User: The target is a DUF465 domain-containing protein from Alphaproteobacteria.

Target sequence: MDGEFLDQQTLTETIEGLREQHVALNHEVDALTENGVIDQLKYARLKKEKLRIKDAISHLEDQLTPDIIA

Starting nanobody, numbered sequentially along the chain: QVQLQESGGGLVQAGGSLRLSCTTSGFTSSLYLDSWFRQAPGEEREFVGAITEVSGTTDYADSVKGRFTISRDNAKNTFYLQMNSLKTEDTAVYYCAKGDVLYLSRREEDFDYWGQGTQVTVSS

Here is the predicted structure of the unmutated complex.
Amino acid sequence: MDGEFLDQQTLTETIEGLREQHVALNHEVDALTENGVIDQLKYARLKKEKLRIKDAISHLEDQLTPDIIA
Amino acid sequence: QVQLQESGGGLVQAGGSLRLSCTTSGFTSSLYLDSWFRQAPGEEREFVGAITEVSGTTDYADSVKGRFTISRDNAKNTFYLQMNSLKTEDTAVYYCAKGDVLYLSRREEDFDYWGQGTQVTVSS
């Protein structure tokens, strides 16, 4: 890695943080849909953020090297 | 409408310390890499360091490692650059920036939102 990207430790810790955030957002979305009266802008924003997190996890996981994870 | 604004720049003697702040507003997501860049006259903008919003993990350019520290205060929507043991080569305009966590990049072109810059001058 020639220094254009953050290091592998940062990558791993970021993935872990994103997974925790994704779980939290799932709960927040569930709470909004259980109420029956939904702030449509908030709901759309949360769903968009969930998708962004999923994409980020997938991309960052593709950047991990197997020797570091083992 | 999103905004970033740097503050805390100024004149300081070599060996001294200075703390920069980046106050942000209008962001509705916590999926950013919060970073500092700097640009000396006649040079390209260079990466100084970054902190992830989701985990608080930091990374630094080799030229500042051990001397500079980045931190965040989530309650104030502000992140900081503490600069210690300043050298004359640290003289530059310092910029704060936010980029998508998707990239985890040190490259300026991967950051979407920028402050206006604050001058730091380190005198001998």
């Amino acid at each position: 890695m020639d220094g254009e990207f953050l290091d592998q430790q940062t990558l791993t810790e970021t993935i872990e943080g994103l997974r925790e955030q994704h779980v939290a957002l799932n709960h927040e979305v569930d709470a909004l849909t259980e109420n029956g009266v939904i702030d449509q802008l908030k709901y759309a924003r949360l769903k968009k953020e969930k998708l962004r997190i999923k994409d980020a996890i997938s991309h960052l996981e593709d950047q991990l090297t197997p020797d570091i994870i083992a | 409408q999103v905004q970033l604004q740097e503050s805390g720049g100024g004149l300081v003697q070599a060996g001294g310390s200075l703390r920069l702040s980046c106050t942000t507003s209008g962001f509705t997501s916590s999926l950013y890499l919060d970073s500092w860049f700097r640009q000396a006259p006649g040079e390209e903008r260079e990466f100084v360091g970054a902190i992830t919003e989701v985990s608080g993990t930091t990374d630094y350019a080799d030229s500042v490692k051990g001397r500079f520290t980045i931190s965040r205060d989530n309650a104030k929507n502000t992140f900081y650059l503490q600069m210690n043991s300043l050298k004359t080569e640290d003289t530059a305009v310092y910029y704060c920036a936010k980029g998508d966590v998707l990239y985890l990049s040190r490259r300026e072109e991967d950051f979407d939102y920028w402050g206006q810059g604050t001058q730091v001058t380190v005198s001998s």

Every structure and outcome here reflects a computed view of the interface rather than a laboratory measurement.

Consider Leu31His in the binder's CDR1, where leucine rests against the target's Glu49, Arg52 and Ile53. Does it raise, lower or preserve predicted binding?

Reply: It lowers predicted binding. The design has no reliable pose, so its contacts are unknown. A polar histidine ring may be a poor substitute for leucine against the target's Ile53 and the hydrocarbon stems of its charged neighbours.

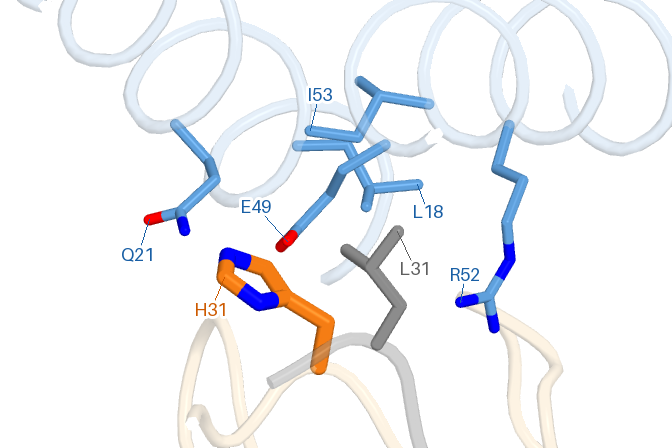
Leu31His overlaid on the earlier pose near target Glu49, Arg52 and Ile53, with the old side chain gray, the new one orange and target residues blue. Dashes in these pictures mark polar contacts in a single prediction; only those that persist from model to model count as bonds in the text.

User: Binder Tyr32 has no consistent target contact, and Thr58 only grazes target Thr10. Would Tyr32Glu with Thr58Tyr be a step backward?

Reply: Yes, predicted binding worsens. The binder cannot be placed with confidence, and the sparse original contacts do not explain why.

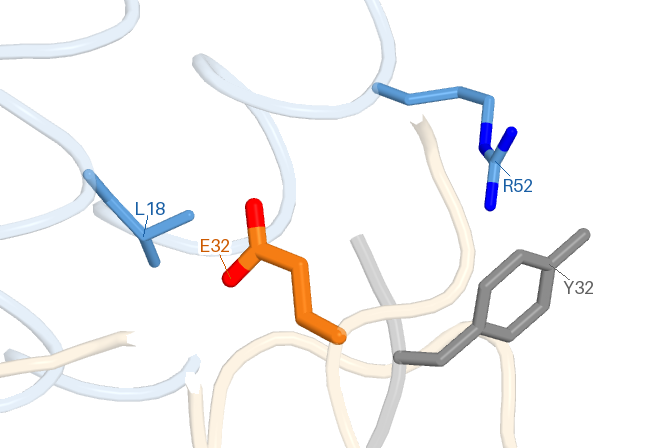
Tyr32Glu overlaid on the earlier pose, with target Leu18 and Arg52.

User: In CDR3, Tyr103 brushes target Phe5, while Leu104 nestles among target Leu6, Leu11, Thr14 and Leu60 and pairs backbones with Leu6. How do Tyr103Trp and Leu104Tyr affect the thermodynamic favourability of binding?

Reply: It is predicted to go down, and no dependable pose emerges. Tyrosine may be too bulky and polar for that largely hydrophobic patch, though the tryptophan could also be responsible.

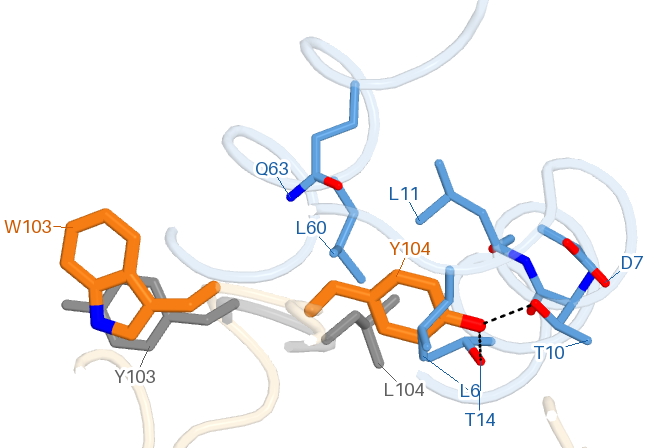
Leu104Tyr and Tyr103Trp, with target Leu6, Leu11, Thr14 and Leu60.

User: Consider Val54Tyr with Arg106Trp. In CDR2, Val54 lies against target Gly17 and Leu18. In CDR3, Arg106 runs along target Gly3, Glu4 and Phe5, with a backbone hydrogen bond to Glu4. Does binding rise, fall or hold?

Reply: Modelled binding falls, with the binder's placement uncertain. An aromatic ring might crowd the target helix where valine fits closely, but the two swaps cannot be separated.

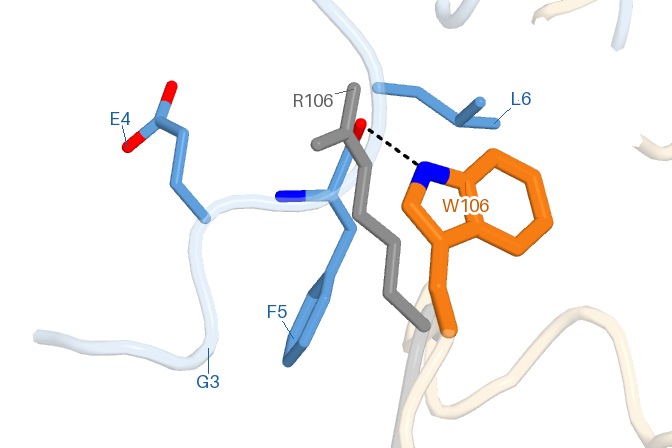
Arg106Trp beside target Gly3, Glu4, Phe5 and Leu6.

User: Would Leu31Tyr, replacing the binder leucine that meets target Glu49, Arg52 and Ile53, be a step backward?

Reply: Yes, binding is expected to weaken. There is no trustworthy pose to inspect, but losses with both histidine and tyrosine suggest that this site prefers an aliphatic side chain to a ring.

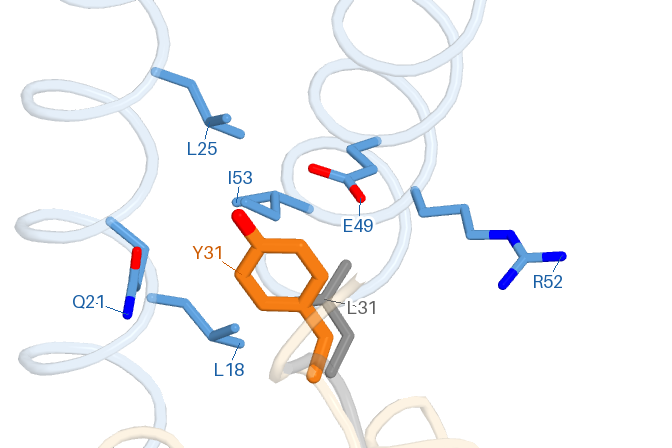
Leu31Tyr among target Leu18, Gln21, Glu49, Arg52 and Ile53.

User: How is the favourability of binding affected by Val54Arg alone, at the binder's contact with target Gly17 and Leu18?

Reply: It goes down in the prediction, which leaves the pose unresolved. Glycine exposes a shallow spot on the target helix, which probably suits a compact nonpolar group better than a long, charged one.

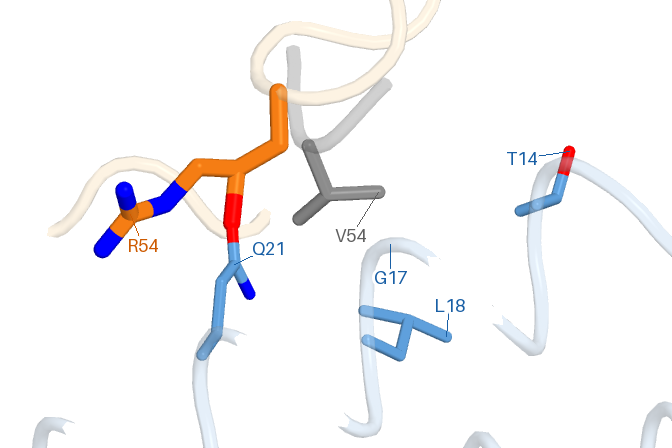
Val54Arg with target Thr14, Gly17, Leu18 and Gln21.

User: Consider Ser30Asp with Arg107Asn. Binder Ser30 hydrogen-bonds to target Gln21, and binder Arg107 leans on target Glu4. Does the pair raise, lower or preserve binding?

Reply: It lowers predicted binding, so the starting design remains the running best. No new contacts can be assigned reliably. Both swaps make the binder more negative, which may be unwelcome near target Glu4 and Glu49.

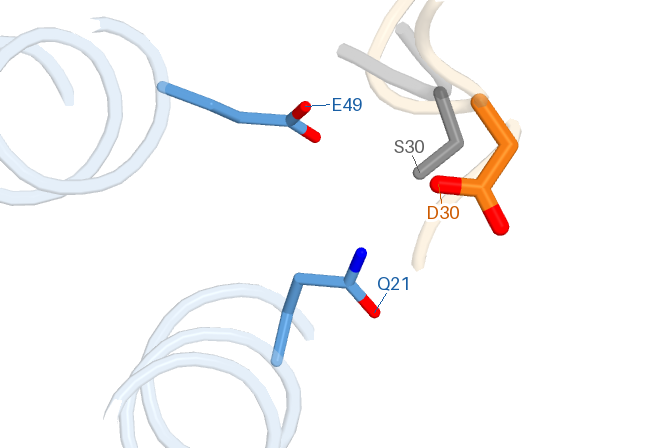
Ser30Asp overlaid on the earlier pose, with target Gln21 and Glu49.

User: Leu102 in CDR3 sits against target Ala56 and His59. Would Leu102Arg be a step backward?

Reply: No, it is a predicted step forward and becomes the running best. Arginine keeps both contacts, adding a salt bridge to target Asp55 and a backbone hydrogen bond with target Gln63. Its long stem probably stands in for leucine while its charged tip reaches the acid.

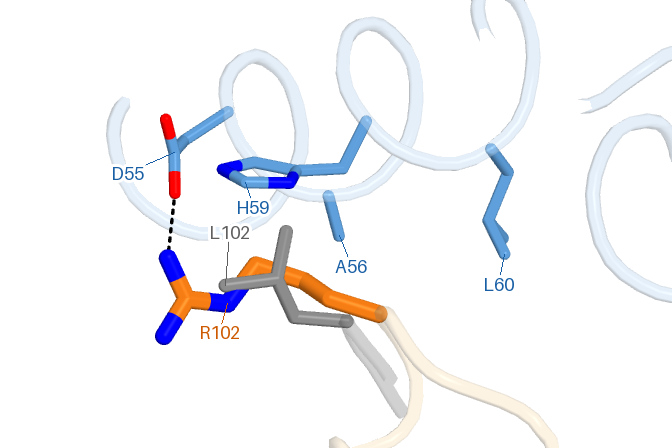
Leu102Arg with target Asp55, Ala56, His59 and Leu60.

User: Binder Ser30 hydrogen-bonds to target Gln21, while binder Thr57 touches target Thr10 and hydrogen-bonds to Glu13. How do Ser30Val and Thr57Ser affect the favourability of binding?

Reply: Computed favourability goes up, and both swaps join the running best. Val30 trades its hydrogen bond for packing against target Gln21, and Ser57 keeps its bond while contacting target Thr10 and Glu13. Binder Ser29 also gains a hydrogen bond to target Glu49. The loops may sit more snugly, though neither swap can take sole credit.

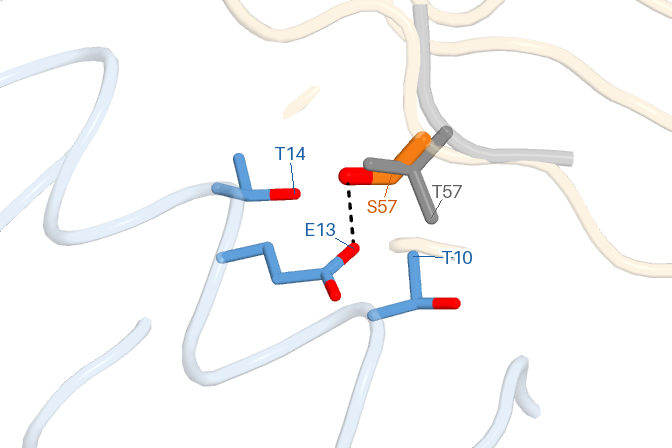
Thr57Ser beside target Thr10, Glu13 and Thr14.

User: Consider Arg102Leu with Tyr103Pro. Binder Arg102 engages target Asp55, Ala56, His59 and Gln63, while Tyr103 only skims target Phe5 and Gln63. Is binding raised, lowered or preserved?

Reply: It is predicted to be lowered. Leu102 contacts target Ala56, His59 and Leu60, and Pro103 meets target Phe5, but the salt bridge and the hydrogen bond to Gln63 disappear. Given arginine's earlier gain, that loss is a likely cause, although proline may contribute.

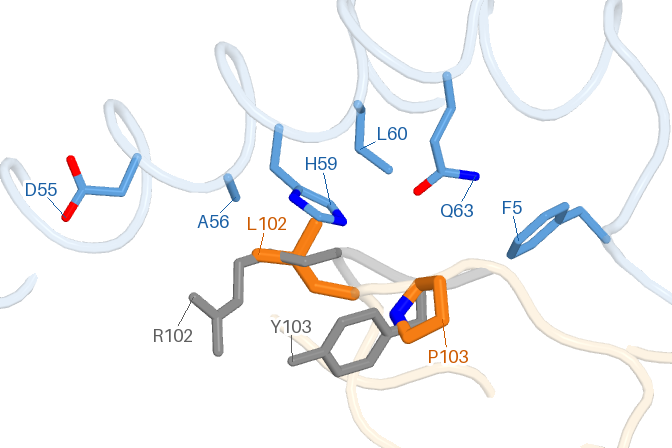
Arg102Leu and Tyr103Pro, with target Phe5, Asp55, His59 and Gln63.

User: Binder Thr52 lightly touches target Thr10 and Thr14, and binder Glu109 has no lasting target contact. Would Thr52Val with Glu109Arg set the binder back?

Reply: No, predicted binding improves, making this design the running best. Val52 settles against target Thr14, and binder Arg107 picks up target Phe5, while Arg109 still has no steady partner. Replacing a hydroxyl with a methyl may improve packing, but the charge reversal could also help against this acidic target.

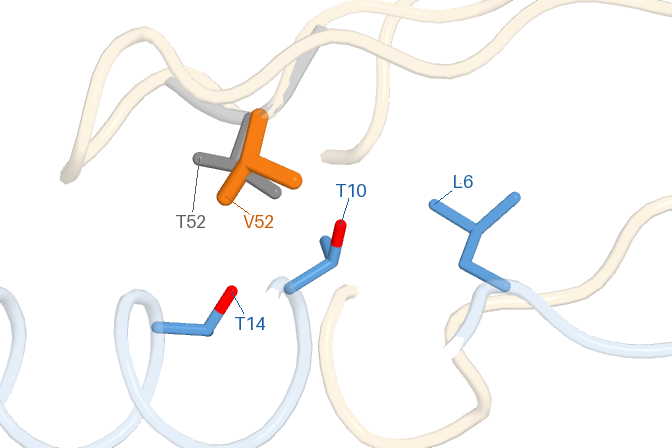
Thr52Val with target Leu6, Thr10 and Thr14.

User: Binder Tyr103 grazes target Phe5, His59 and Gln63. Binder Arg106 lies along target Glu4, Phe5 and Leu6, pairing backbones with Glu4. How do Tyr103Arg and Arg106Lys affect the favourability of binding?

Reply: It is essentially unaffected in the prediction, so neither swap is kept. Arg103 just brushes target Phe5, and Lys106 reproduces arginine's contacts. That makes sense if position 103 is peripheral and position 106 works through its backbone and long stem.

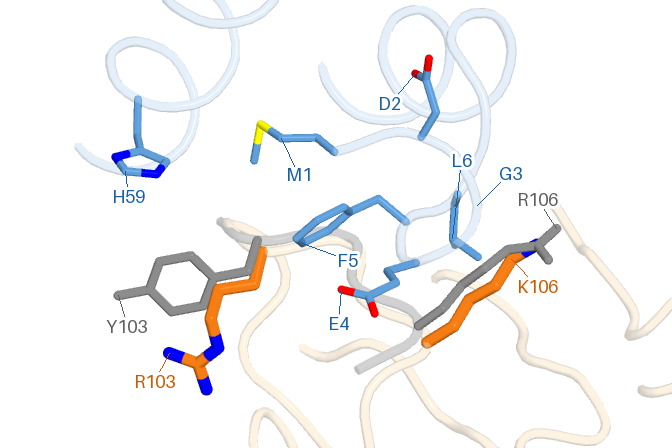
Arg106Lys and Tyr103Arg, with target Glu4, Phe5, Leu6 and His59.

User: Consider Leu31Tyr with Val54Lys. Binder Leu31 still meets target Glu49, Arg52 and Ile53, and Val54 covers target Gly17 and Leu18. Does binding rise, fall or hold?

Reply: Predicted binding falls sharply. Tyr31 shifts to target Leu18 and Gln21, hydrogen-bonding to the latter, and Lys54 makes no stable contact. Binder Ser29 loses its bond to target Glu49, though Leu104 gains target Thr10. Giving up two aliphatic contact points at once probably explains the size of the drop.

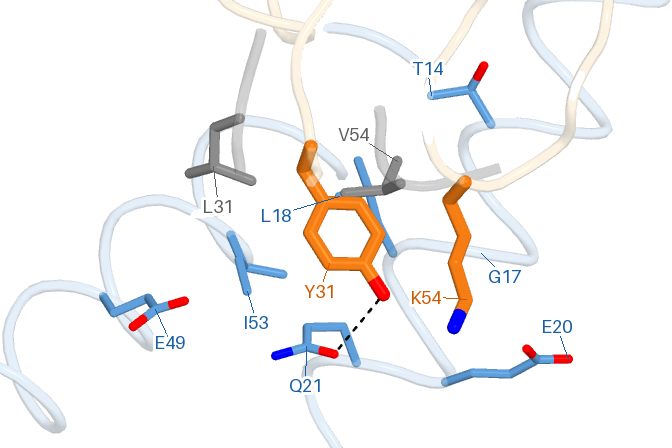
Leu31Tyr and Val54Lys, with target Gly17, Leu18, Gln21, Glu49 and Ile53.

User: Binder Ser105 and Arg107 both touch target Phe5, and Arg107 also lies against target Glu4, forming a salt bridge. Would Ser105Thr with Arg107Ser be a step backward?

Reply: Yes, modelled binding worsens. Thr105 hydrogen-bonds to the backbone of target Glu4, which Ser107 hardly reaches. Binder Arg106 loses target Phe5, while Leu104 gains target Thr10. The additions apparently fail to repay the lost salt bridge and phenylalanine contacts.

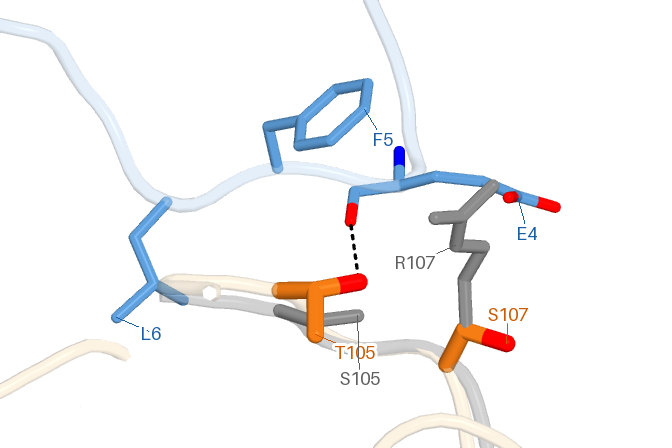
Ser105Thr and Arg107Ser beside target Glu4, Phe5 and Leu6.

User: What happens to the favourability of binding with Val54Asn, replacing the binder valine on target Gly17 and Leu18?

Reply: It is predicted to drop steeply. Asn54 still touches target Leu18 and hydrogen-bonds to target Gln21 and the Thr14 backbone, but loses Gly17. The new bonds probably do not cover the cost of stripping water from an amide and losing valine's close fit.

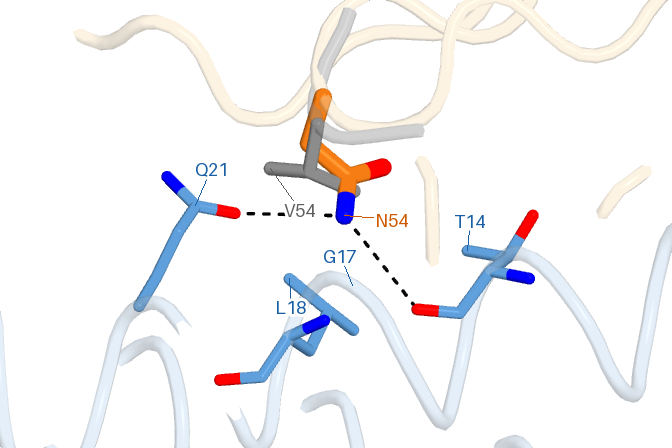
Val54Asn with target Thr14, Gly17, Leu18 and Gln21.

User: Consider Leu33Ile with Val101Leu. Binder Leu33 rests on target Leu6, and Val101 is in faint contact with target Thr14, Ala56 and Leu60. Do they raise, lower or preserve binding?

Reply: They lower predicted binding greatly. Ile33 loses hold of the target, Leu101 reaches target Thr14 and Leu18, and binder Leu104 loses its contact with Thr14. This hydrophobic cluster seems sensitive to shape, so that even conservative swaps upset it, though either could be the main cause.

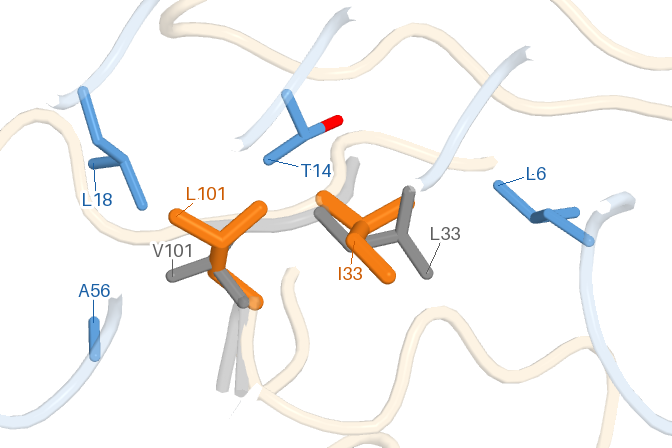
Val101Leu and Leu33Ile, with target Leu6, Thr14, Leu18 and Ala56.

User: Binder Ser55 skims target Glu13 and Thr14, while Arg107 contacts target Phe5 and salt-bridges to Glu4. Would Ser55Gln with Arg107Lys be a step backward?

Reply: Yes, computed binding weakens. Gln55 presses against target Glu13 and Thr14, hydrogen-bonding to the latter, but Lys107 finds no steady partner. Binder Leu31 gains target Leu18, Leu104 gains target Phe5, and binder Asp59 escapes the like charge of target Asp7. However, target Leu6 loses both its contact with Leu33 and its backbone bond with Leu104. A looser grip on that target loop plausibly outweighs the gains.

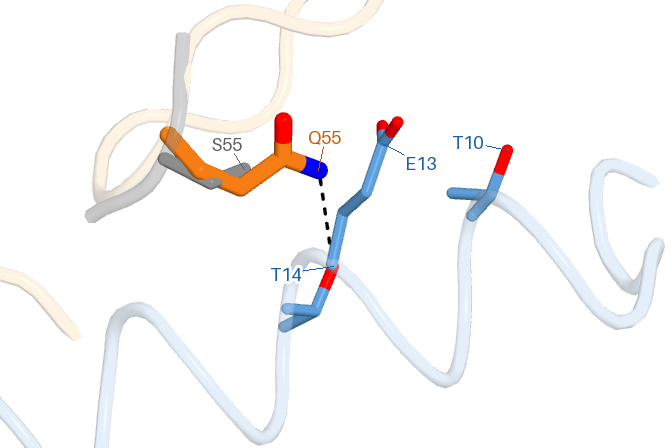
Ser55Gln with target Thr10, Glu13 and Thr14.

User: Which design is best overall, and what does this target want from a binder?

Reply: The best carries Ser30Val, Thr52Val, Thr57Ser, Leu102Arg and Glu109Arg. It is predicted to bind far better than the start, with moderate confidence in its interface.

Final sequence: QVQLQESGGGLVQAGGSLRLSCTTSGFTSVLYLDSWFRQAPGEEREFVGAIVEVSGSTDYADSVKGRFTISRDNAKNTFYLQMNSLKTEDTAVYYCAKGDVRYLSRRERDFDYWGQGTQVTVSS

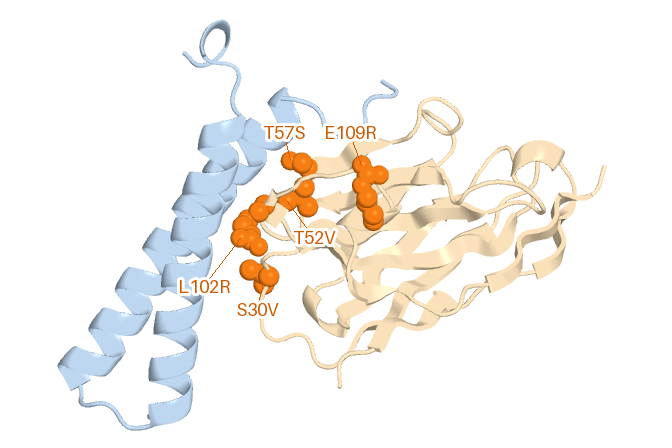
The final complex, with the target pale blue, the binder pale orange and side chains that differ from the start as orange spheres.

The predictions favour a CDR3 that follows the target's N-terminal loop, with binder positions 104 and 106 pairing backbones with target Leu6 and Glu4. They favour arginine at 102 for target Asp55 and at 107 for target Glu4, while lysine appears tolerated at 106.

They also favour closely fitting aliphatic side chains on the binder: leucine at 31, 33 and 104, and valine at 54. Valines at 30 and 52, serine at 57 and arginine at 109 belong to improving pairs, so their individual value is less certain.

The clearest things to avoid are rings at binder position 31 and polar or bulky residues at 54, even ones that add hydrogen bonds. Paired swaps also argue against reshaping positions 33, 101 and 104 or shortening Arg107.